The target is the transcription regulator AsnC/Lrp ligand binding domain-containing protein from Candidatus Hadarchaeia.

Target sequence: MPVAFVLIDADVGKIREILSQLRRTEGVVEAYTVAGPHDIVAKLQADRFEKVAEAVTKKIQLVDGVKNTLTLFAFE

Starting antibody Fv, numbered sequentially along each chain: VH: EVQLVQSGAEVKKPGASVKVSCKASGYTFTDYFIHWVRQAPGQGLEWIGGIATGLGIPVYRRKFQGRVTMTADTSTSTVYMELSSLRSEDTAVYYCARSGADIDFDVWGQGTLVTVSS VL: DVQVTQSPSSLSASVGDRVTITCRSSQSIRSSNGKNYLSWYLHKPGKAPQLLIYEASNRASGVPDRFSGSGSGTDFTLTISSLQPEDFATYYCMQSLGYSATFGQGTKVEIK

Modelled complex:
């Protein structure tokens, strides 16, 4: 089953709102605030890589306060 | 009208590389995926790989890993497939095809003949 | 890796015949939400392949209703209810669950 980890950079003061919305988003199975160069990591899972990629481009990237995303597909 | 238009036929020697283009029109390029499929003479269809054009992230069939590179140029709505270290068994017609999240290969390019001969 | 095997490899039939082609995958391609990511294509010499059926049973736009798909899990069928002269072609099934796609080896349909 395809999995991706999405590293998210957030606008100032938006982390909590983004996290809450991600946890209600279909295909997002886990989401955490993180320490380091990024603000949030989300784990996405779907039946096809096209559905995982669509969730990033049509859902996550469109969440208010999301500044940038970096997507890492997990093949194994 | 939704179209995929491919670059013209290529003749290559063994060991060379070939780069085939696939230009999309009539739809939002980054909403769909582009895959590459080939057919060698007397053989069936063979999937090579695909690219998430909105993310620029390819997935390759294991057989082609290390020899194939797929890229997308969103400014020109064009996908490129480059196949390196060519052999005679790479002689085939190469097609690009579009897929969405739930529908596969609903639009196809016209095909590009690649001939690998000494 | 998922393997996909078609049967028969070729057949010969008359106009008006009912034709059945089967496709078997080496493991279930039914997703967790119940979708079967199996599609059927028609391919004629000198032309690009054409999508007939997606998600096992959904007819693609513009495809005549004599074409139907059925099956679930590992066993799938394409049926042509009344073969027409323009249906001479090679037919392929394809699975697309997960990260990859796999075509069957093809079924050549010849019209007498």
């Amino acid at each position: 089953m395809p999995v991706a980890f999405v590293l998210i950079d957030a606008d100032v003061g938006k982390i909590r709102e983004i996290l809450s919305q991600l946890r209600r988003t279909e295909g997002v199975v886990e989401a955490y605030t993180v320490a380091g160069p990024h603000d949030i990591v989300a784990k996405l899972q779907a039946d096809r890589f096209e559905k995982v990629a669509e969730a990033v481009t049509k859902k996550i990237q469109l969440v208010d306060g999301v500044k940038n995303t970096l997507t890492l597909f997990a093949f194994e | 009208e939704v179209q995929l238009v491919q670059s013209g036929a290529e003749v290559k020697k063994p060991g060379a590389s070939v780069k085939v283009s696939c230009k999309a029109s009539g739809y939002t390029f980054t909403d769909y995926f582009i895959h590459w499929v080939r057919q060698a003479p007397g053989q069936g269809l063979e999937w090579i790989g695909g690219i998430a054009t909105g993310l620029g992230i390819p997935v390759y069939r294991r057989k082609f890993q290390g020899r194939v590179t797929m890229t997308a140029d969103t400014s020109t709505s064009t996908v490129y497939m480059e196949l390196s270290s060519l052999r005679s068994e790479d002689t085939a017609v190469y097609y690009c095809a579009r897929s969405g999240a739930d529908i596969d290969f609903d639009v196809w390019g016209q095909g590009t003949l690649v001939t690998v001969s000494s | 890796d998922v393997q996909v095997t078609q049967s028969p490899s070729s057949l010969s039939a008359s106009v008006g015949d009912r034709v059945t082609i089967t496709c078997r995958s080496s493991q279930s391609i039914r997703s967790s939400n119940g979708k079967n990511y199996l599609s059927w294509y028609l391919h004629k010499p000198g032309k690009a392949p054409q999508l007939l059926i997606y998600e096992a049973s959904n007819r693609a736009s513009g495809v005549p209703d004599r074409f139907s798909g059925s099956g679930s899990g590992t066993d799938f069928t394409l049926t042509i209810s009344s073969l027409q002269p323009e249906d001479f072609a090679t037919y392929y099934c394809m699975q697309s669950l997960g990260y990859s796609a796999t075509f069957g080896q093809g079924t050549k349909v010849e019209i007498k």

Every structure and outcome below is a computed prediction, and none rests on measurement.

## Step 1: Heavy 33 and 101, light 33

The starting design, the first baseline, receives tryptophan in place of both heavy Phe33 (CDR-H1) and heavy Ala101 (CDR-H3), and histidine in place of light Asn33 (CDR-L1). Predicted binding is much weaker, and the mutations are discarded.

In the baseline, heavy Phe33 rests against target Phe49, Glu50 and Ala53, the heavy Ala101 backbone hydrogen-bonds to target Arg48, and light Asn33 grazes target Asp47. The variant cannot be placed reliably on the target. Two bulky indoles may crowd the interface, but no single mutation can be blamed.

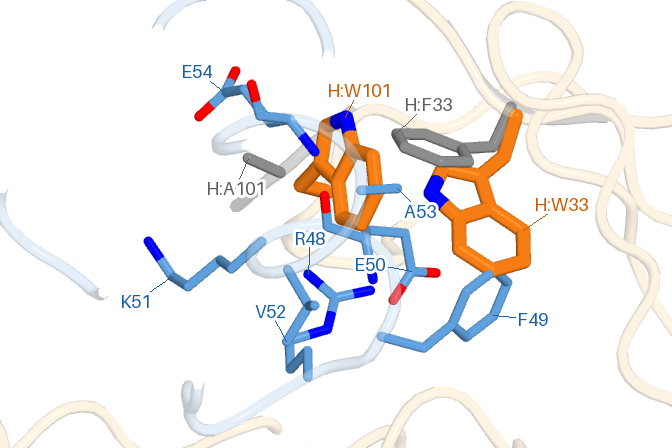
Tryptophans in place of heavy Phe33 and Ala101, overlaid on the baseline pose near target Arg48 to Glu54, with old side chains gray, new ones orange and target residues blue. In every panel, a dashed line is a polar contact in that particular model; the description keeps to bonds found in a majority of the models.

## Step 2: Light 97

With lysine in place of light Leu97 in CDR-L3, the design is far less likely to bind, by the model. Leucine, which is retained, lies against target Asp47. Lysine could in principle pair with that carboxylate, yet no dependable bound structure emerges. A nearby opposite charge does not guarantee a salt bridge.

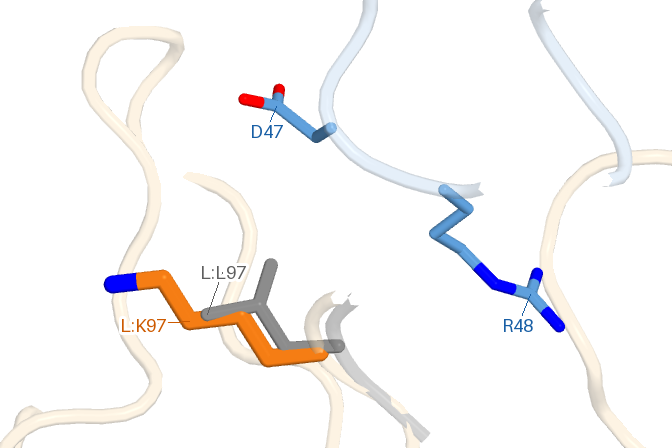
Lysine in place of light Leu97, overlaid on the baseline pose beside target Asp47 and Arg48.

## Step 3: Heavy 52

Phenylalanine in place of heavy Ala52 in CDR-H2 underperforms in silico. Alanine only brushes target Phe49 and Ala53. The ring packs against target Ala53 and Thr57, but heavy Leu55 loses its own contact with that alanine, suggesting that the two large side chains compete for space. The baseline stands.

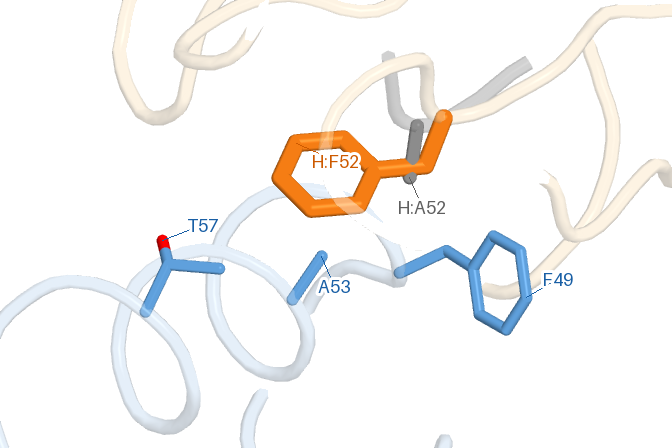
Phenylalanine in place of heavy Ala52, with target Phe49, Ala53 and Thr57.

## Step 4: Heavy 54 and 103, light 37

This step combines histidine in place of heavy Gly54 (CDR-H2), glutamate in place of heavy Ile103 (CDR-H3) and asparagine in place of light Tyr37 (CDR-L1). Predicted affinity is essentially unchanged, so none is kept.

Where glycine scarcely reaches target Thr57, histidine lies against it and hydrogen-bonds to target Gln61. Heavy 103 has no persistent target contact in either form, and light 37 touches target Arg48 in both. The mutations may each be neutral, or their effects may cancel.

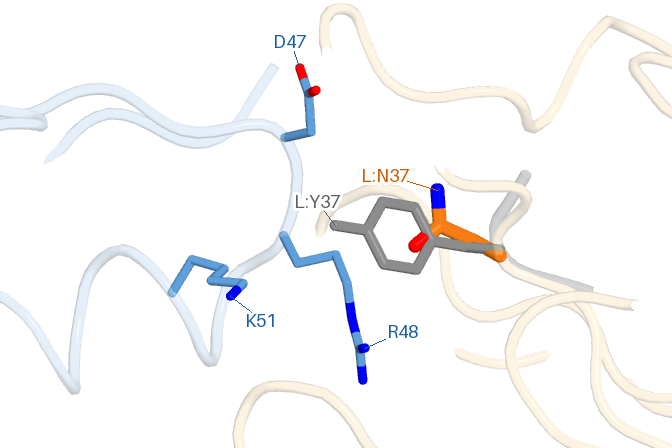
Asparagine in place of light Tyr37, with target Asp47, Arg48 and Lys51.

## Step 5: Light 97

Arginine goes in place of light Leu97, and predicted affinity is far lower. As with lysine, no reliable pose shows what becomes of the contact with target Asp47. The two results suggest that a long, positive side chain suits this position poorly, and leucine stays.

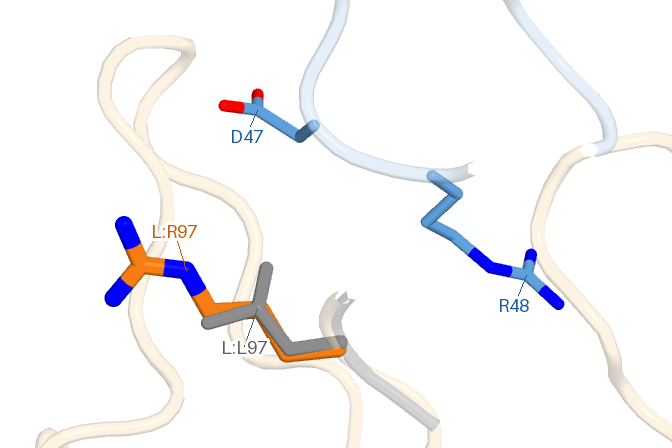
Arginine in place of light Leu97, overlaid on the baseline pose beside target Asp47 and Arg48.

## Step 6: Light 33

With aspartate in place of light Asn33, predicted binding is stronger. Asparagine makes only glancing contact with target Asp47. Aspartate, similar in shape but negatively charged, forms a salt bridge with target Lys51 while sitting near the like charge of target Asp47. The attraction appears to outweigh the repulsion, and this variant becomes the baseline.

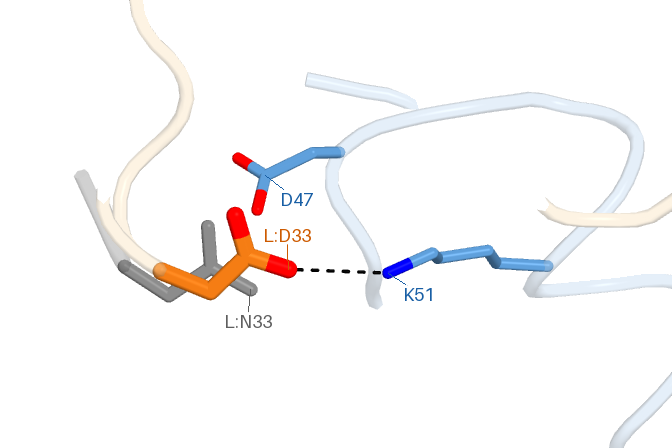
Aspartate in place of light Asn33, with target Asp47 and Lys51.

## Step 7: Heavy 33, 52 and 57

The heavy chain takes leucine in place of Phe33, phenylalanine in place of Ala52 and leucine in place of Ile57 (CDR-H2). The modelled interface deteriorates, and the set is dropped.

Heavy Leu33 keeps target Phe49 and Glu50 but gives up Ala53. Heavy 52 trades target Phe49 for Ala53 and Thr57, while heavy 57 stays on target Thr71 and Phe73. Heavy His35 and Ser99 both lose hydrogen bonds to target Glu50, a plausible cost that this step cannot assign to any one mutation.

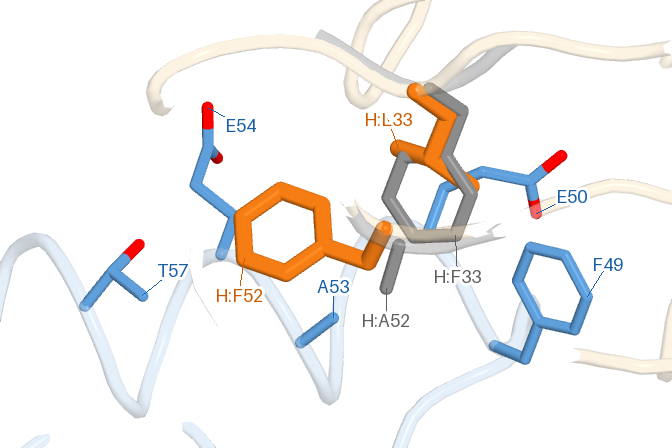
Leucine in place of heavy Phe33 and phenylalanine in place of heavy Ala52, with target Phe49, Glu50, Ala53 and Thr57.

## Step 8: Heavy 55

Glutamine in place of heavy Leu55 in CDR-H2 gives lower predicted affinity. Leucine spans target Ala53, Val56, Thr57, Thr71 and Phe73, whereas the polar glutamine touches only the last of these. Heavy Ile57 also leaves target Thr71. A new salt bridge from heavy Asp31 to target Lys58 apparently cannot repay the lost packing, and the baseline is unchanged.

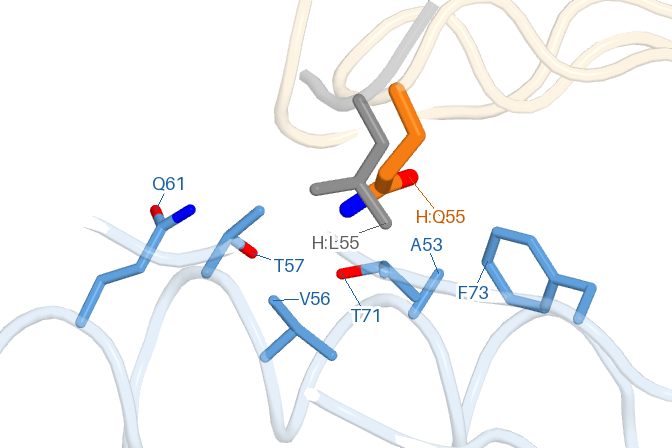
Glutamine in place of heavy Leu55, with target Ala53, Val56, Thr57, Thr71 and Phe73.

## Step 9: Heavy 52

Phenylalanine in place of heavy Ala52 is now tried alone on the baseline carrying light Asp33. Predicted binding is weaker, and the mutation is set aside.

The ring exchanges alanine's contact with target Phe49 for target Ala53 and Thr57. Heavy Asp31 gains a salt bridge to target Lys58 and heavy Ala101 meets target Glu54, but heavy Leu55 again loses target Ala53, consistent with crowding.

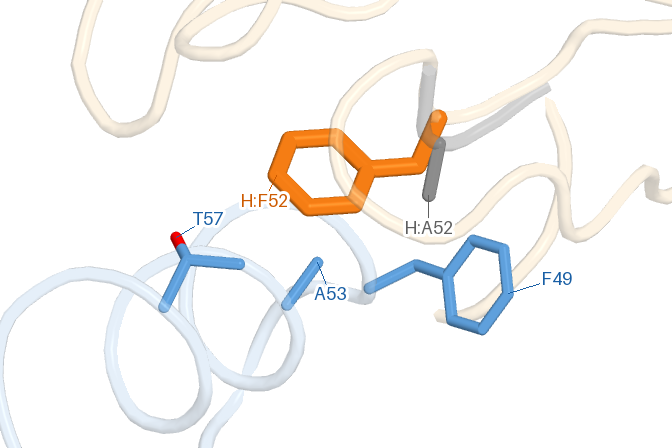
Phenylalanine in place of heavy Ala52, beside target Phe49, Ala53 and Thr57.

## Step 10: Heavy 54

A variant with phenylalanine in place of heavy Gly54 is less likely to bind, by the model. The ring makes fuller contact with target Thr57 than glycine does, but heavy Asp31 parts from target Lys58 and heavy Leu55 from target Val56. In this setting the added bulk seems to displace useful neighbours, so the baseline holds.

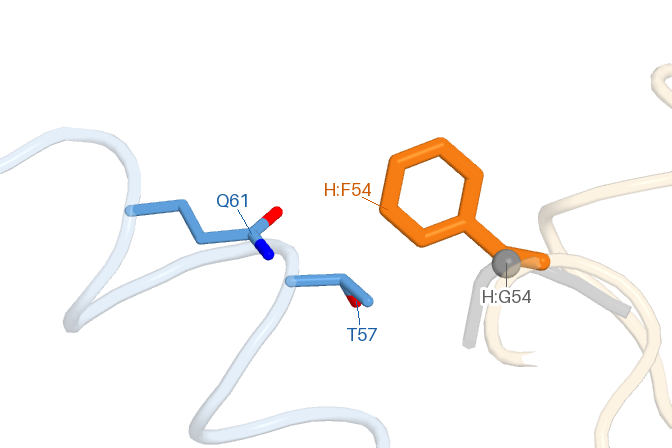
Phenylalanine in place of heavy Gly54, with target Thr57 and Gln61.

## Step 11: Heavy 33

Tyrosine in place of heavy Phe33 underperforms in silico and is not kept. It still touches target Glu50 and Ala53 and adds a hydrogen bond to the backbone of that glutamate. However, it loses target Phe49, and heavy Leu55 loses target Phe73. The extra hydroxyl may cost more in fit than its bond returns.

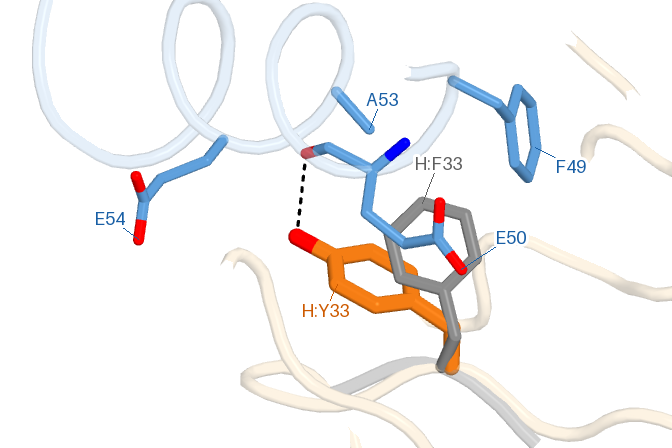
Tyrosine in place of heavy Phe33, with target Phe49, Glu50, Ala53 and Glu54.

## Step 12: Light 31

With asparagine in place of light Ser31 in CDR-L1, predicted affinity is lower. Serine rests against target Asp47; asparagine does so too and adds a hydrogen bond, while light Ser96 gains one to target Arg48. These contacts do not explain the result. Serine remains.

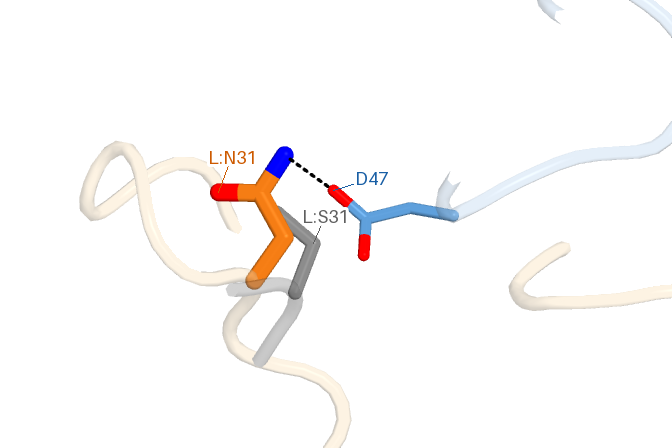
Asparagine in place of light Ser31, with target Asp47.

## Step 13: Heavy 102

When tyrosine stands in place of heavy Asp102 in CDR-H3, the modelled interface deteriorates. A salt bridge with target Lys51 gives way to simple packing against it. Light Lys35 is no longer close to that positive charge, and heavy Asp31 pairs with target Lys58, but neither change seems to compensate. Aspartate is retained.

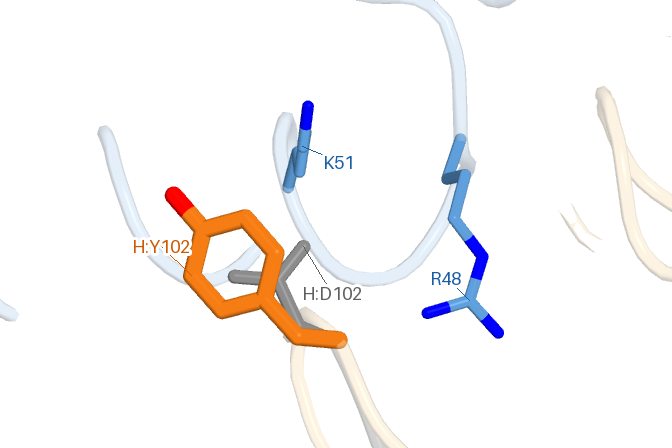
Tyrosine in place of heavy Asp102, with target Arg48 and Lys51.

## Step 14: Heavy 57

Leucine in place of heavy Ile57, this time alone, outperforms the baseline in silico and is carried forward. Both isomers lie against target Thr71 and Phe73, so the differences appear nearby: heavy His35 gains target Phe49, and heavy Val59 reaches target Phe73 as heavy Leu55 leaves it. Moving the side-chain branch one carbon outward may let the surfaces settle together more closely.

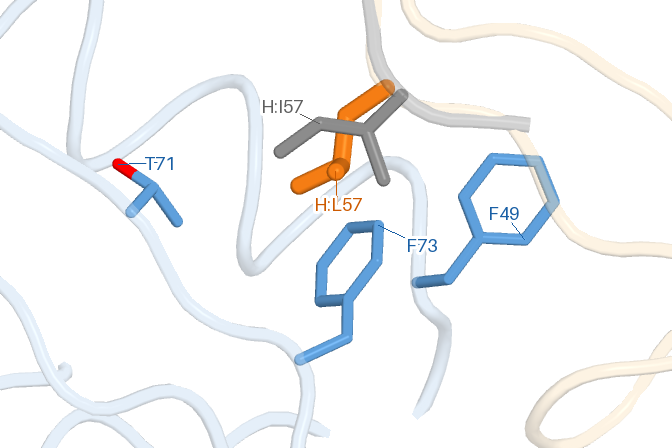
Leucine in place of heavy Ile57, with target Phe49, Thr71 and Phe73.

## Step 15: Light 98

Tyrosine in place of light Gly98 in CDR-L3 makes predicted binding much weaker. Glycine forms main-chain hydrogen bonds with the backbones of target Asp47 and Phe49. Tyrosine packs against target Pro2 and Asp47 but keeps only the first of those bonds, amid mixed changes elsewhere. Glycine's small size and conformational freedom probably allow the full backbone pairing, and it stays.

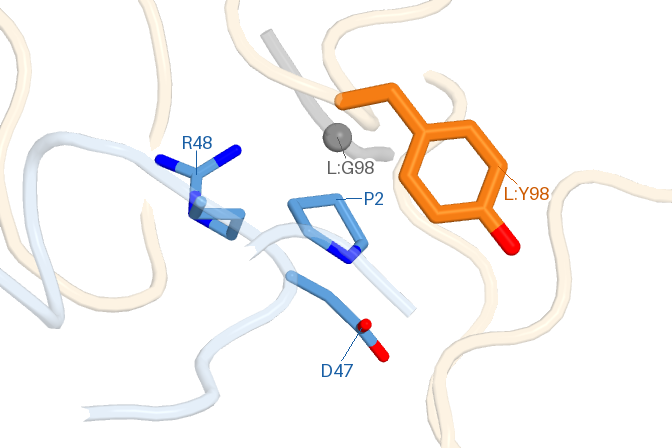
Tyrosine in place of light Gly98, with target Pro2, Asp47 and Arg48.

## Step 16: Heavy 33

With leucine in place of heavy Phe33, predicted affinity is higher, and the mutation joins the baseline. Phenylalanine at this stage touches target Glu50 and Ala53; leucine touches target Phe49 and Glu50.

Heavy Asp31 gains a salt bridge to target Lys58, heavy Ala52 meets target Phe49, and heavy Ser99 packs against target Glu50. Against this, heavy His35 loses target Phe49 and light Tyr99 its hydrogen bond to the target Ala74 backbone. On balance, the smaller side chain seems to fit better. This design differs from the step 7 variant only at heavy 52, which implicates phenylalanine there in that earlier decline.

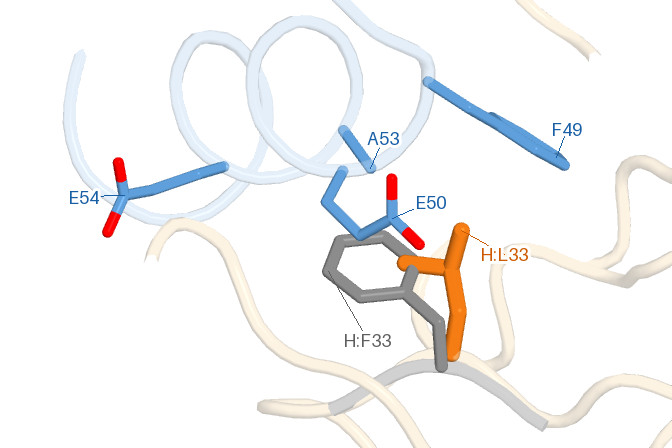
Leucine in place of heavy Phe33, with target Phe49, Glu50, Ala53 and Glu54.

## Step 17: Heavy 52, 54 and 55

CDR-H2 receives phenylalanine in place of both heavy Ala52 and heavy Gly54, and glutamine in place of heavy Leu55. The modelled interface improves, and all three are kept.

Heavy Phe52 preserves alanine's contact with target Phe49 and adds target Ala53, Val56, Thr57 and Phe73. Heavy Phe54 covers target Val56, Thr57 and Gln61, where glycine only skimmed the threonine. Heavy Gln55 leaves leucine's site on the helix for a target strand, resting on Leu70 and hydrogen-bonding to the backbones and side chains of Thr69 and Thr71.

Each mutation underperforms in silico when made alone on an earlier baseline. Together, the rings plausibly take over leucine's packing and free glutamine for polar contacts, although heavy Leu33 and Leu57 may also help.

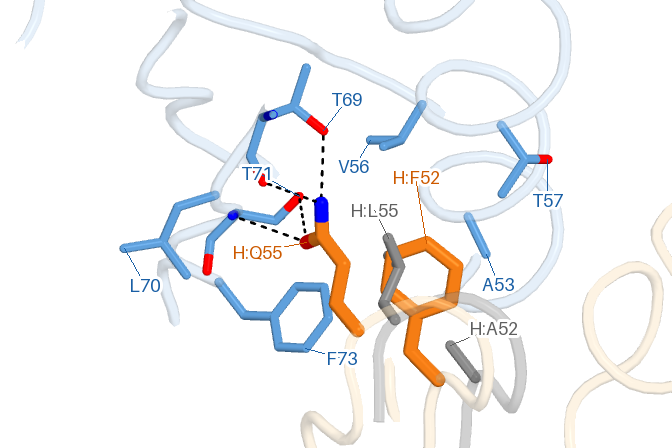
Glutamine in place of heavy Leu55 and phenylalanine in place of heavy Ala52, with target Ala53, Val56, Thr57, Thr69, Leu70, Thr71 and Phe73.

## The resulting design

The best design overall comes from step 17: VH: EVQLVQSGAEVKKPGASVKVSCKASGYTFTDYLIHWVRQAPGQGLEWIGGIFTFQGLPVYRRKFQGRVTMTADTSTSTVYMELSSLRSEDTAVYYCARSGADIDFDVWGQGTLVTVSS VL: DVQVTQSPSSLSASVGDRVTITCRSSQSIRSSDGKNYLSWYLHKPGKAPQLLIYEASNRASGVPDRFSGSGSGTDFTLTISSLQPEDFATYYCMQSLGYSATFGQGTKVEIK

It carries light Asp33 and heavy Leu33, Phe52, Phe54, Gln55 and Leu57. Its predicted binding is much stronger than that of the start, and its interface is modelled with confidence.

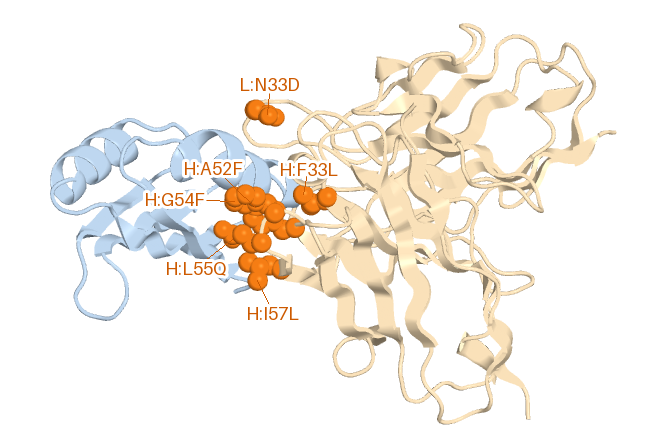
The whole final complex, with the target pale blue, the binder pale orange and side chains that differ from the start as orange spheres.

The predictions favor hydrophobic cover over target Phe49, Ala53, Val56, Thr57, Phe73 and Phe75. Leucines suit heavy 33 and 57, alongside heavy Val59 and light Tyr99, which are never varied. Aromatic rings at heavy 52 and 54 are favored as a set with glutamine at heavy 55, whose amide engages target Thr69 and Thr71.

The charged part of the site calls for polar partners. Heavy Asp31, Asp102 and Asp104 pair with target Lys58, Lys51 and Arg48 respectively, and heavy His35 and Ser99 hydrogen-bond to target Glu50. Aspartate is also favored at light 33, although its salt bridge is absent from the final model. Beside target Asp47, the predictions prefer serine at light 31, leucine at light 97 and glycine at light 98.

They argue most strongly against positive charge at light 97 and bulk at light 98. They also disfavor tyrosine at heavy 33, giving up the acid at heavy 102, and introducing heavy Phe52, Phe54 or Gln55 singly.